The target is a MafI family immunity protein from Streptomyces.

Target sequence: MTVDREALQASWNQTRGHLEAARAHLAGLPDIDLSATLEVLAHDELELAFDCLAELGDDLDLPLSFWKYLDRAAREMRLYSDALHKPHLTAADLCLRHIAAASEQE

Starting minibinder sequence: SIPSPEEVIELFKKEARELIKTYEKGRAKIEVIRAQIYYKRYLKQYHSKDIVKEVMKEIKNFANELLAKHQ

This is the structural model for those sequences.
Amino acid sequence: MTVDREALQASWNQTRGHLEAARAHLAGLPDIDLSATLEVLAHDELELAFDCLAELGDDLDLPLSFWKYLDRAAREMRLYSDALHKPHLTAADLCLRHIAAASEQE
Amino acid sequence: SIPSPEEVIELFKKEARELIKTYEKGRAKIEVIRAQIYYKRYLKQYHSKDIVKEVMKEIKNFANELLAKHQ
């Protein structure tokens, strides 16, 4: 069974798009260093980019839309279901906590 | 036993120096960033937010200086 390269590329591009949308929420904020996140994205290390963004967001007060973009990326990369693969390298728990907290406000 | 914040910093420095020796310049940057995320998550398990913030500031400063020297 052969992996469809076009479908894989499309999935990768979609994940990058969600991570970029999340990153856009950090644009223009004072004292935020995005150099690590940008470097990681430039090298197509999308799981690490997710980790970088989640850790930055945990230090800030960002709107729910930021965490929802991260959630979309996490689902596309299967970060919630792949605990044996990279459980300690993802910040998926941070993303879930922030989404849950926002839902309780409503 | 739980390592002190100072011991965590020294462990990171040792790992970062090994990463610089192991990987070429571009990849070394990525692996050093990955190590920073791992150490932050480790510190958050055992130390207060204030301690994590101070330790990560020192770790980031060391990493930036190290990578600038490595070119």

All structures and changes in binding described here are computed, and none has been checked by experiment.

## Round 1: Positions 37 and 41

The predicted verdict on I37V+R41I is a gain over the starting design. Both swaps lie in the binder's second helix. Val37 keeps the contacts of Ile37 with target Asp51 and Cys52. Ile41 gives up the arginine's hydrogen bonds to the backbone of target His88 and Thr90, and settles against Glu55, Leu89, Thr90, Ala91 and Leu94.

Nearby, binder Gln45 gains a hydrogen bond to the backbone of target Leu89, and binder Lys44 trades a salt bridge with target Glu55 for one with Asp59. A compact nonpolar residue at 41 plausibly suits this partly hydrophobic patch, although neither swap is tested alone. Both are carried forward.

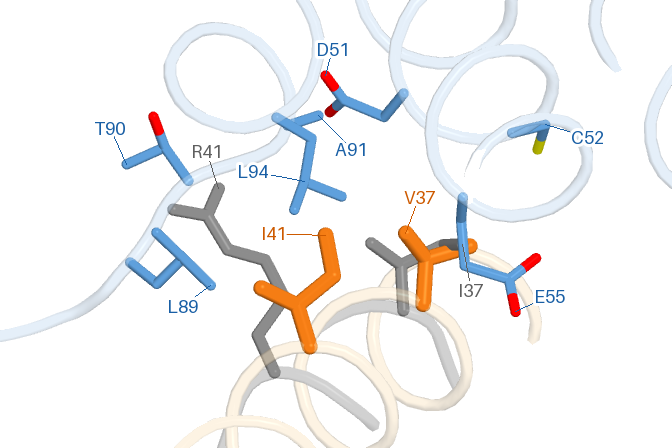
R41I and I37V beside target Asp51, Cys52, Glu55, Leu89 and Leu94, with old side chains gray, new ones orange and target residues blue. The close-ups each come from a single predicted structure, whose polar contacts are dashed; the description keeps to bonds found in a majority of the models.

## Round 2: Position 26

G26E is predicted to bind about as tightly as the best design so far. Binder Gly26 has no lasting contact with the target, while glutamate brings a negative charge near target Glu39. Any repulsion seems to cost little, and glycine stays.

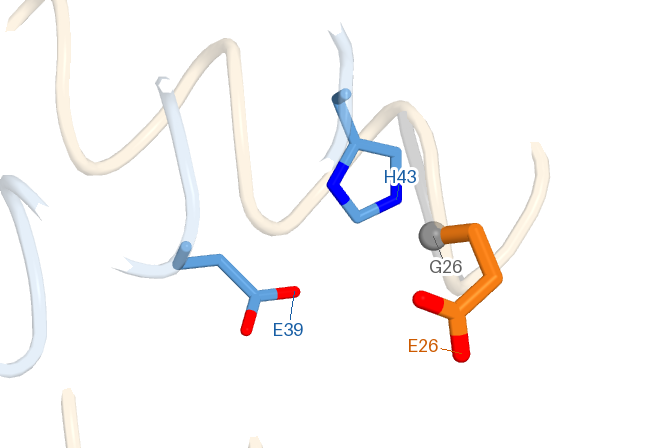
G26E near target Glu39 and His43.

## Round 3: Positions 33, 37 and 40

Carrying I33V+V37A+K40R, the binder forms a far weaker predicted interaction than the best design so far. Before the swaps, binder Ile33 rests on target Ala36, Glu39 and Val40, Val37 covers target Asp51 and Cys52, and Lys40 pairs with target Glu55 and Asp59. The variant cannot be placed reliably, so its contacts are unknown. Shortening side chains on successive helical turns may hollow out the interface.

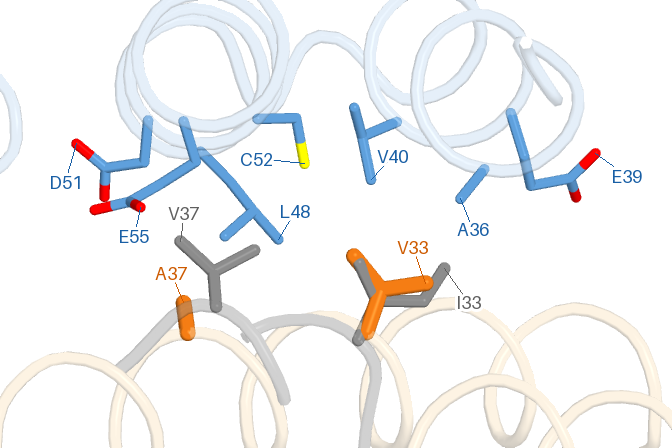
I33V and V37A opposite target Ala36, Glu39, Val40, Asp51 and Cys52.

## Round 4: Positions 33, 34 and 40

I33Q+R34L+K40R appears severely detrimental to predicted binding. Again no dependable bound arrangement emerges. Binder Arg34 ordinarily forms a salt bridge with target Glu45 and lies against Leu48. Leucine cannot supply that charge, and Gln33 puts a polar amide at a largely nonpolar contact. Either could matter, as could K40R.

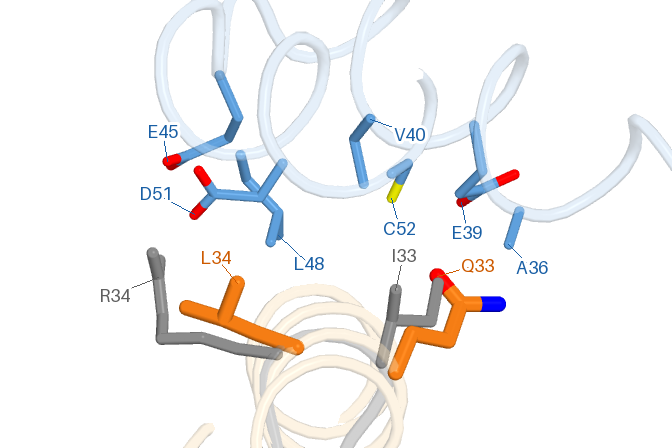
I33Q and R34L, overlaid on the earlier design's pose, with target Ala36, Val40, Glu45 and Leu48.

## Round 5: Positions 27, 29 and 34

With R27Y+K29R+R34Q, the binder is expected to hold the target less firmly than the best design so far. Binder Arg29 preserves the lysine's salt bridge to target Glu39, and Gln34 still touches target Leu48. However, the bridges from binder Arg27 and Arg34 to target Glu45 disappear, and binder Ile33 loses contact with target Glu39. Depriving Glu45 of its positive partners is a likely cause.

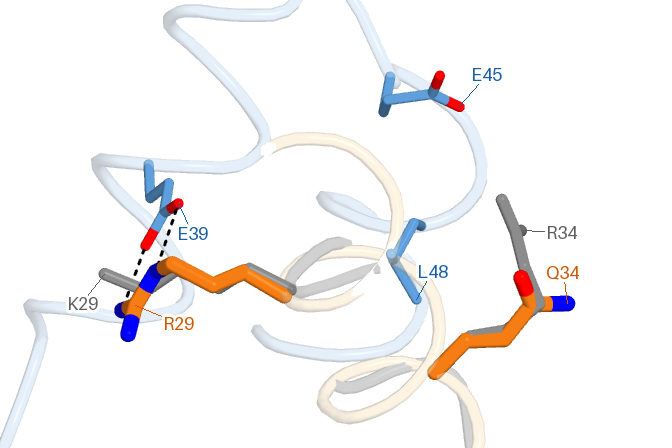
R34Q and K29R with target Glu39, Glu45 and Leu48.

## Round 6: Positions 40 and 41

For K40R+I41R, the computed verdict is a large loss. Binder Arg40 pairs with target Asp59 but no longer with Glu55. Arg41 gains salt bridges to target Asp51 and Glu55 and a hydrogen bond to the Pro87 backbone, but abandons Leu89, Ala91 and Leu94. Binder Gln45 also loses its hydrogen bond to the target loop. The new ion pairs apparently do not repay the lost fit.

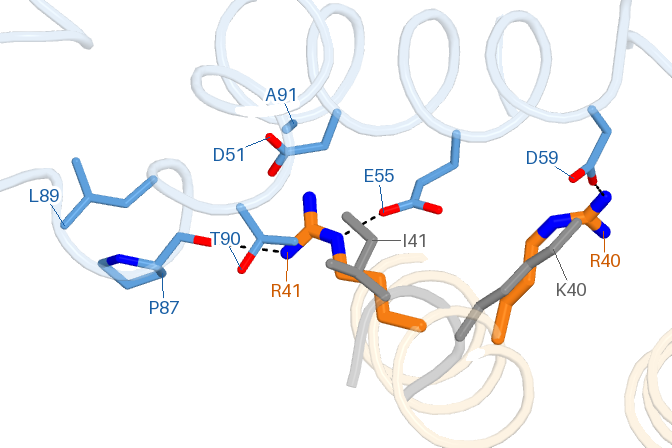
I41R and K40R among target Asp51, Glu55, Asp59, Pro87 and Thr90.

## Round 7: Positions 29 and 45

K29Y+Q45L is predicted to bind more loosely than the best design so far. Binder Tyr29 still meets target Glu39, but without the lysine's salt bridge. Leu45 only grazes target His88 and Leu89, and its side chain cannot make the glutamine's hydrogen bond. Binder Ile33 and Ile41 also lose touch with target Glu39 and Leu94, respectively. Each swap removes a polar interaction, so both may contribute.

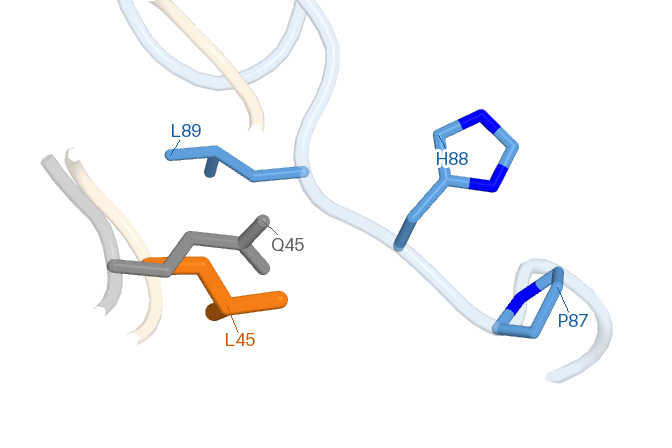
Q45L beside target Pro87, His88 and Leu89.

## Round 8: Position 26

Carrying G26P, the binder forms a stronger modelled interaction than the best design so far, and the swap is kept. Neither glycine nor proline engages the target consistently, so the contacts do not explain the gain. Proline restricts backbone motion and might steady this end of the second helix.

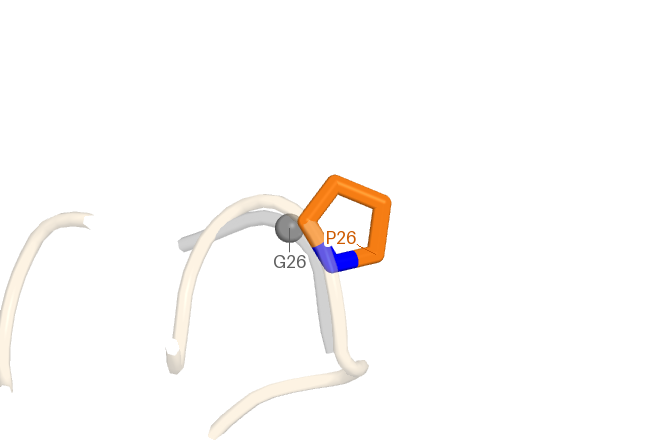
G26P, with no target residue near enough to be drawn.

## Round 9: Positions 11, 42 and 45

L11K+Y42L+Q45E appears beneficial to predicted binding, and all three swaps are carried forward. Binder position 11, in the first helix, has no persistent target contact before or after. Leu42 drops the tyrosine's faint touch on target His88. Binder Glu45, like the glutamine before it, lies against target His88 and Leu89 and hydrogen-bonds to the Leu89 backbone. These nearly unchanged contacts leave the improvement unexplained.

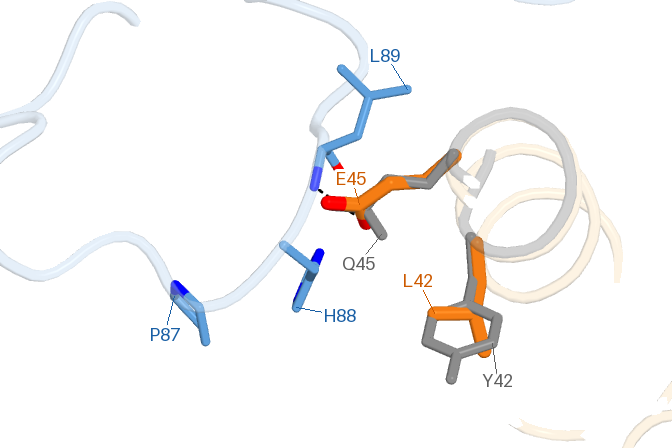
Q45E and Y42L near target Pro87, His88 and Leu89.

## Round 10: Position 26

With P26V, the binder is expected to hold the target about as firmly as before. In the best design so far, Pro26 just brushes target His43, whereas valine rests against it. The fuller contact brings no clear advantage, and proline stays.

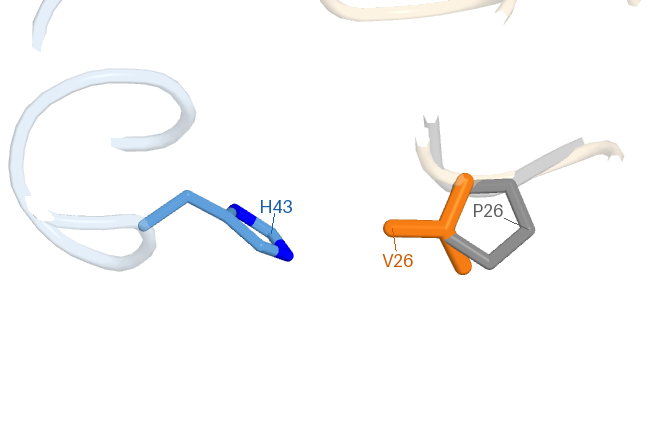
P26V next to target His43.

## Round 11: Positions 41 and 45

The predicted verdict on I41F+E45Q is a large loss. Binder Phe41 and Gln45 reach the same target residues as their predecessors. Elsewhere, binder Val37 parts from target Cys52, while binder Lys60 gains a salt bridge to target Asp33. Since Gln45 is present in earlier improved designs, suspicion falls on the bulky ring, which may fit the patch poorly, but the swaps are not separated here.

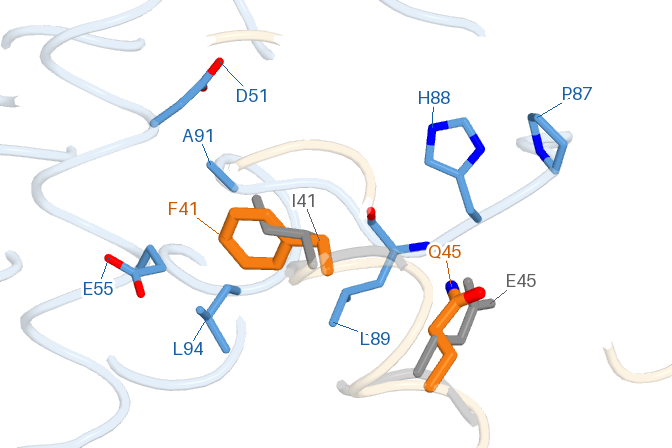
I41F and E45Q with target Glu55, His88, Leu89, Ala91 and Leu94.

## Round 12: Positions 30, 34 and 38

I30T+R34Q+Y38L is predicted to bind far more loosely than the best design so far. Beforehand, binder Ile30 nestles among target Glu39, Val40, His43 and Glu45, Arg34 pairs with target Glu45, and Tyr38 leans on target His88. The variant's placement is too uncertain to assign contacts. Giving up nonpolar surface, a charge and an aromatic ring together may undermine much of the binding face.

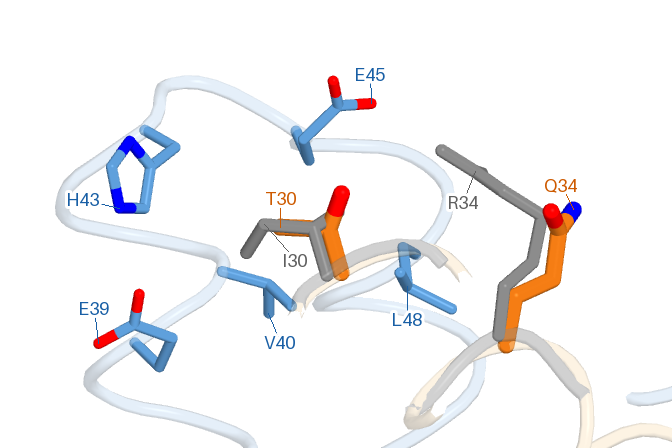
I30T and R34Q opposite target Glu39, Val40, His43, Glu45 and Leu48.

## Round 13: Positions 29 and 40

Carrying K29F+K40E, the binder forms a weaker computed interaction than the best design so far. Binder Phe29 keeps contact with target Glu39 but loses the salt bridge. Glu40 puts a negative charge beside target Glu55 and Asp59, the former partners of Lys40, probably turning attraction into repulsion.

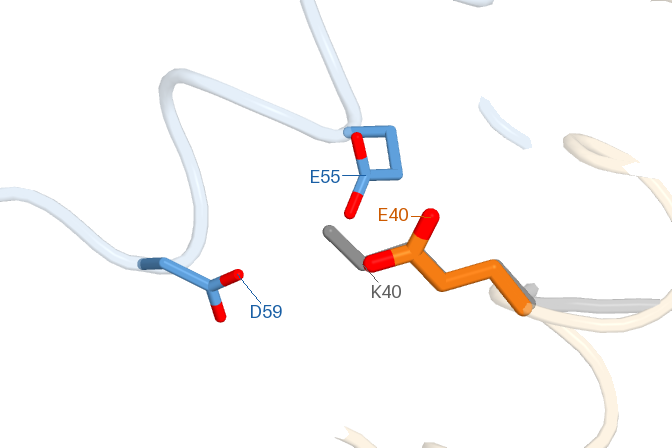
K40E facing target Glu55 and Asp59.

## Round 14: Positions 41 and 45

I41E+E45F appears highly detrimental to modelled binding. Binder Glu41 sits near the like charge of target Glu55 and retains contact with Thr90, but lets go of Leu89, Ala91 and Leu94. Phe45 finds no stable partner, so the hydrogen bond to the target loop vanishes. Binder Val37 shifts from target Cys52 to Leu48, and binder Lys44 separates from target Asp59. Repulsion and a poorer fit against the loop probably act together.

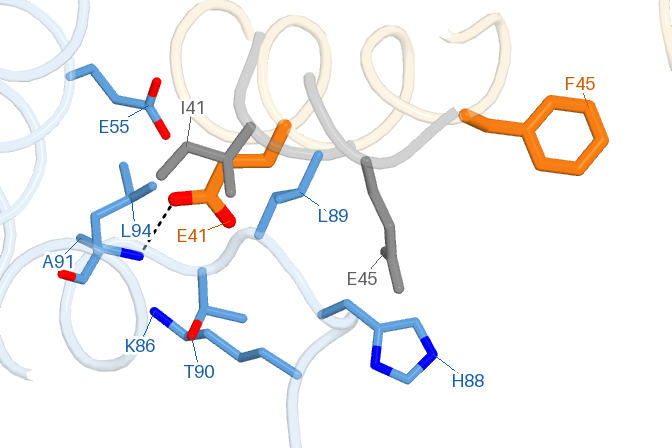
I41E and E45F with target Glu55, His88, Leu89, Thr90 and Leu94.

## Round 15: Positions 38 and 40

With Y38L+K40E, the binder is predicted to hold the target much less firmly. The swaps remove the binder ring that meets target His88 and reverse the charge facing target Glu55 and Asp59. No trustworthy model of the new contacts results. The loss exceeds that of round 13, which shares K40E, suggesting a role for binder Tyr38 without proving one.

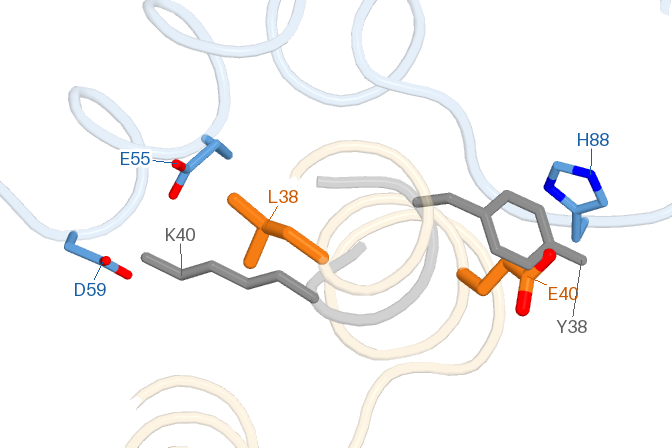
K40E and Y38L, overlaid on the earlier design's pose, with target Glu55, Asp59 and His88.

## Round 16: Position 45

For E45V, the computed verdict is a loss. Binder Val45 still touches target Leu89, but lacks the glutamate's contact with His88 and its hydrogen bond to the Leu89 backbone. Together with the leucine and phenylalanine variants, this single swap suggests that the loop is best met by a long polar side chain.

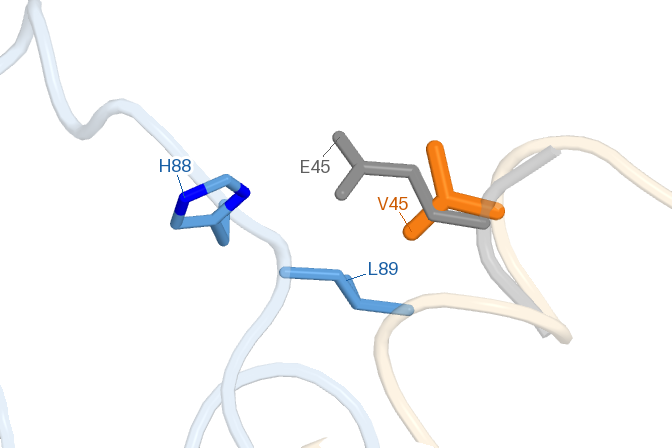
E45V beside target His88 and Leu89.

## What the predictions favor

The best design overall comes from round 9 and carries L11K+G26P+I37V+R41I+Y42L+Q45E. It is predicted to bind far better than the starting design, with a confidently modelled interface.

Final sequence: SIPSPEEVIEKFKKEARELIKTYEKPRAKIEVIRAQVYYKILLKEYHSKDIVKEVMKEIKNFANELLAKHQ

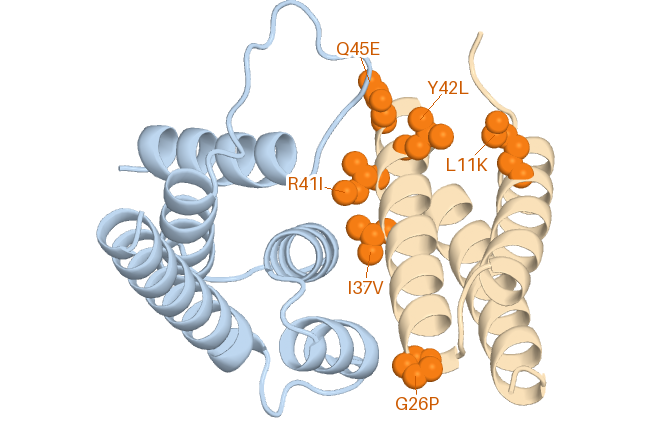
The whole final complex, with the target pale blue, the binder pale orange and side chains that differ from the start as orange spheres.

The binder's second helix carries the interface. The predictions favor aliphatic side chains along one face: Ile30 and Ile33 around target Val40, Val37 over target Asp51 and Cys52, and Ile41 against target Leu89, Ala91 and Leu94. Positive residues flank this stripe, with Lys29 meeting target Glu39, Arg34 meeting target Glu45, and Lys40 and Lys44 sharing target Glu55, Asp58 and Asp59. At the target's His88 and Leu89 loop, the favored binder residues are Tyr38 and a glutamate or glutamine at 45. At binder position 26, proline improves on glycine, and valine does about as well as proline.

The changes to avoid in the binder are smaller or polar residues at 30 and 33, alanine at 37, leucine at 38, charged or aromatic residues at 41, hydrophobic residues at 45, and loss of positive charge at 29, 34 or 40. Even arginine at 40 occurs only in variants predicted to bind far worse. Most of these preferences rest on combined swaps, so the overall pattern is firmer than any single assignment: the predictions favor a snug nonpolar stripe, bordered by positive charges and ending in a polar contact with the target loop.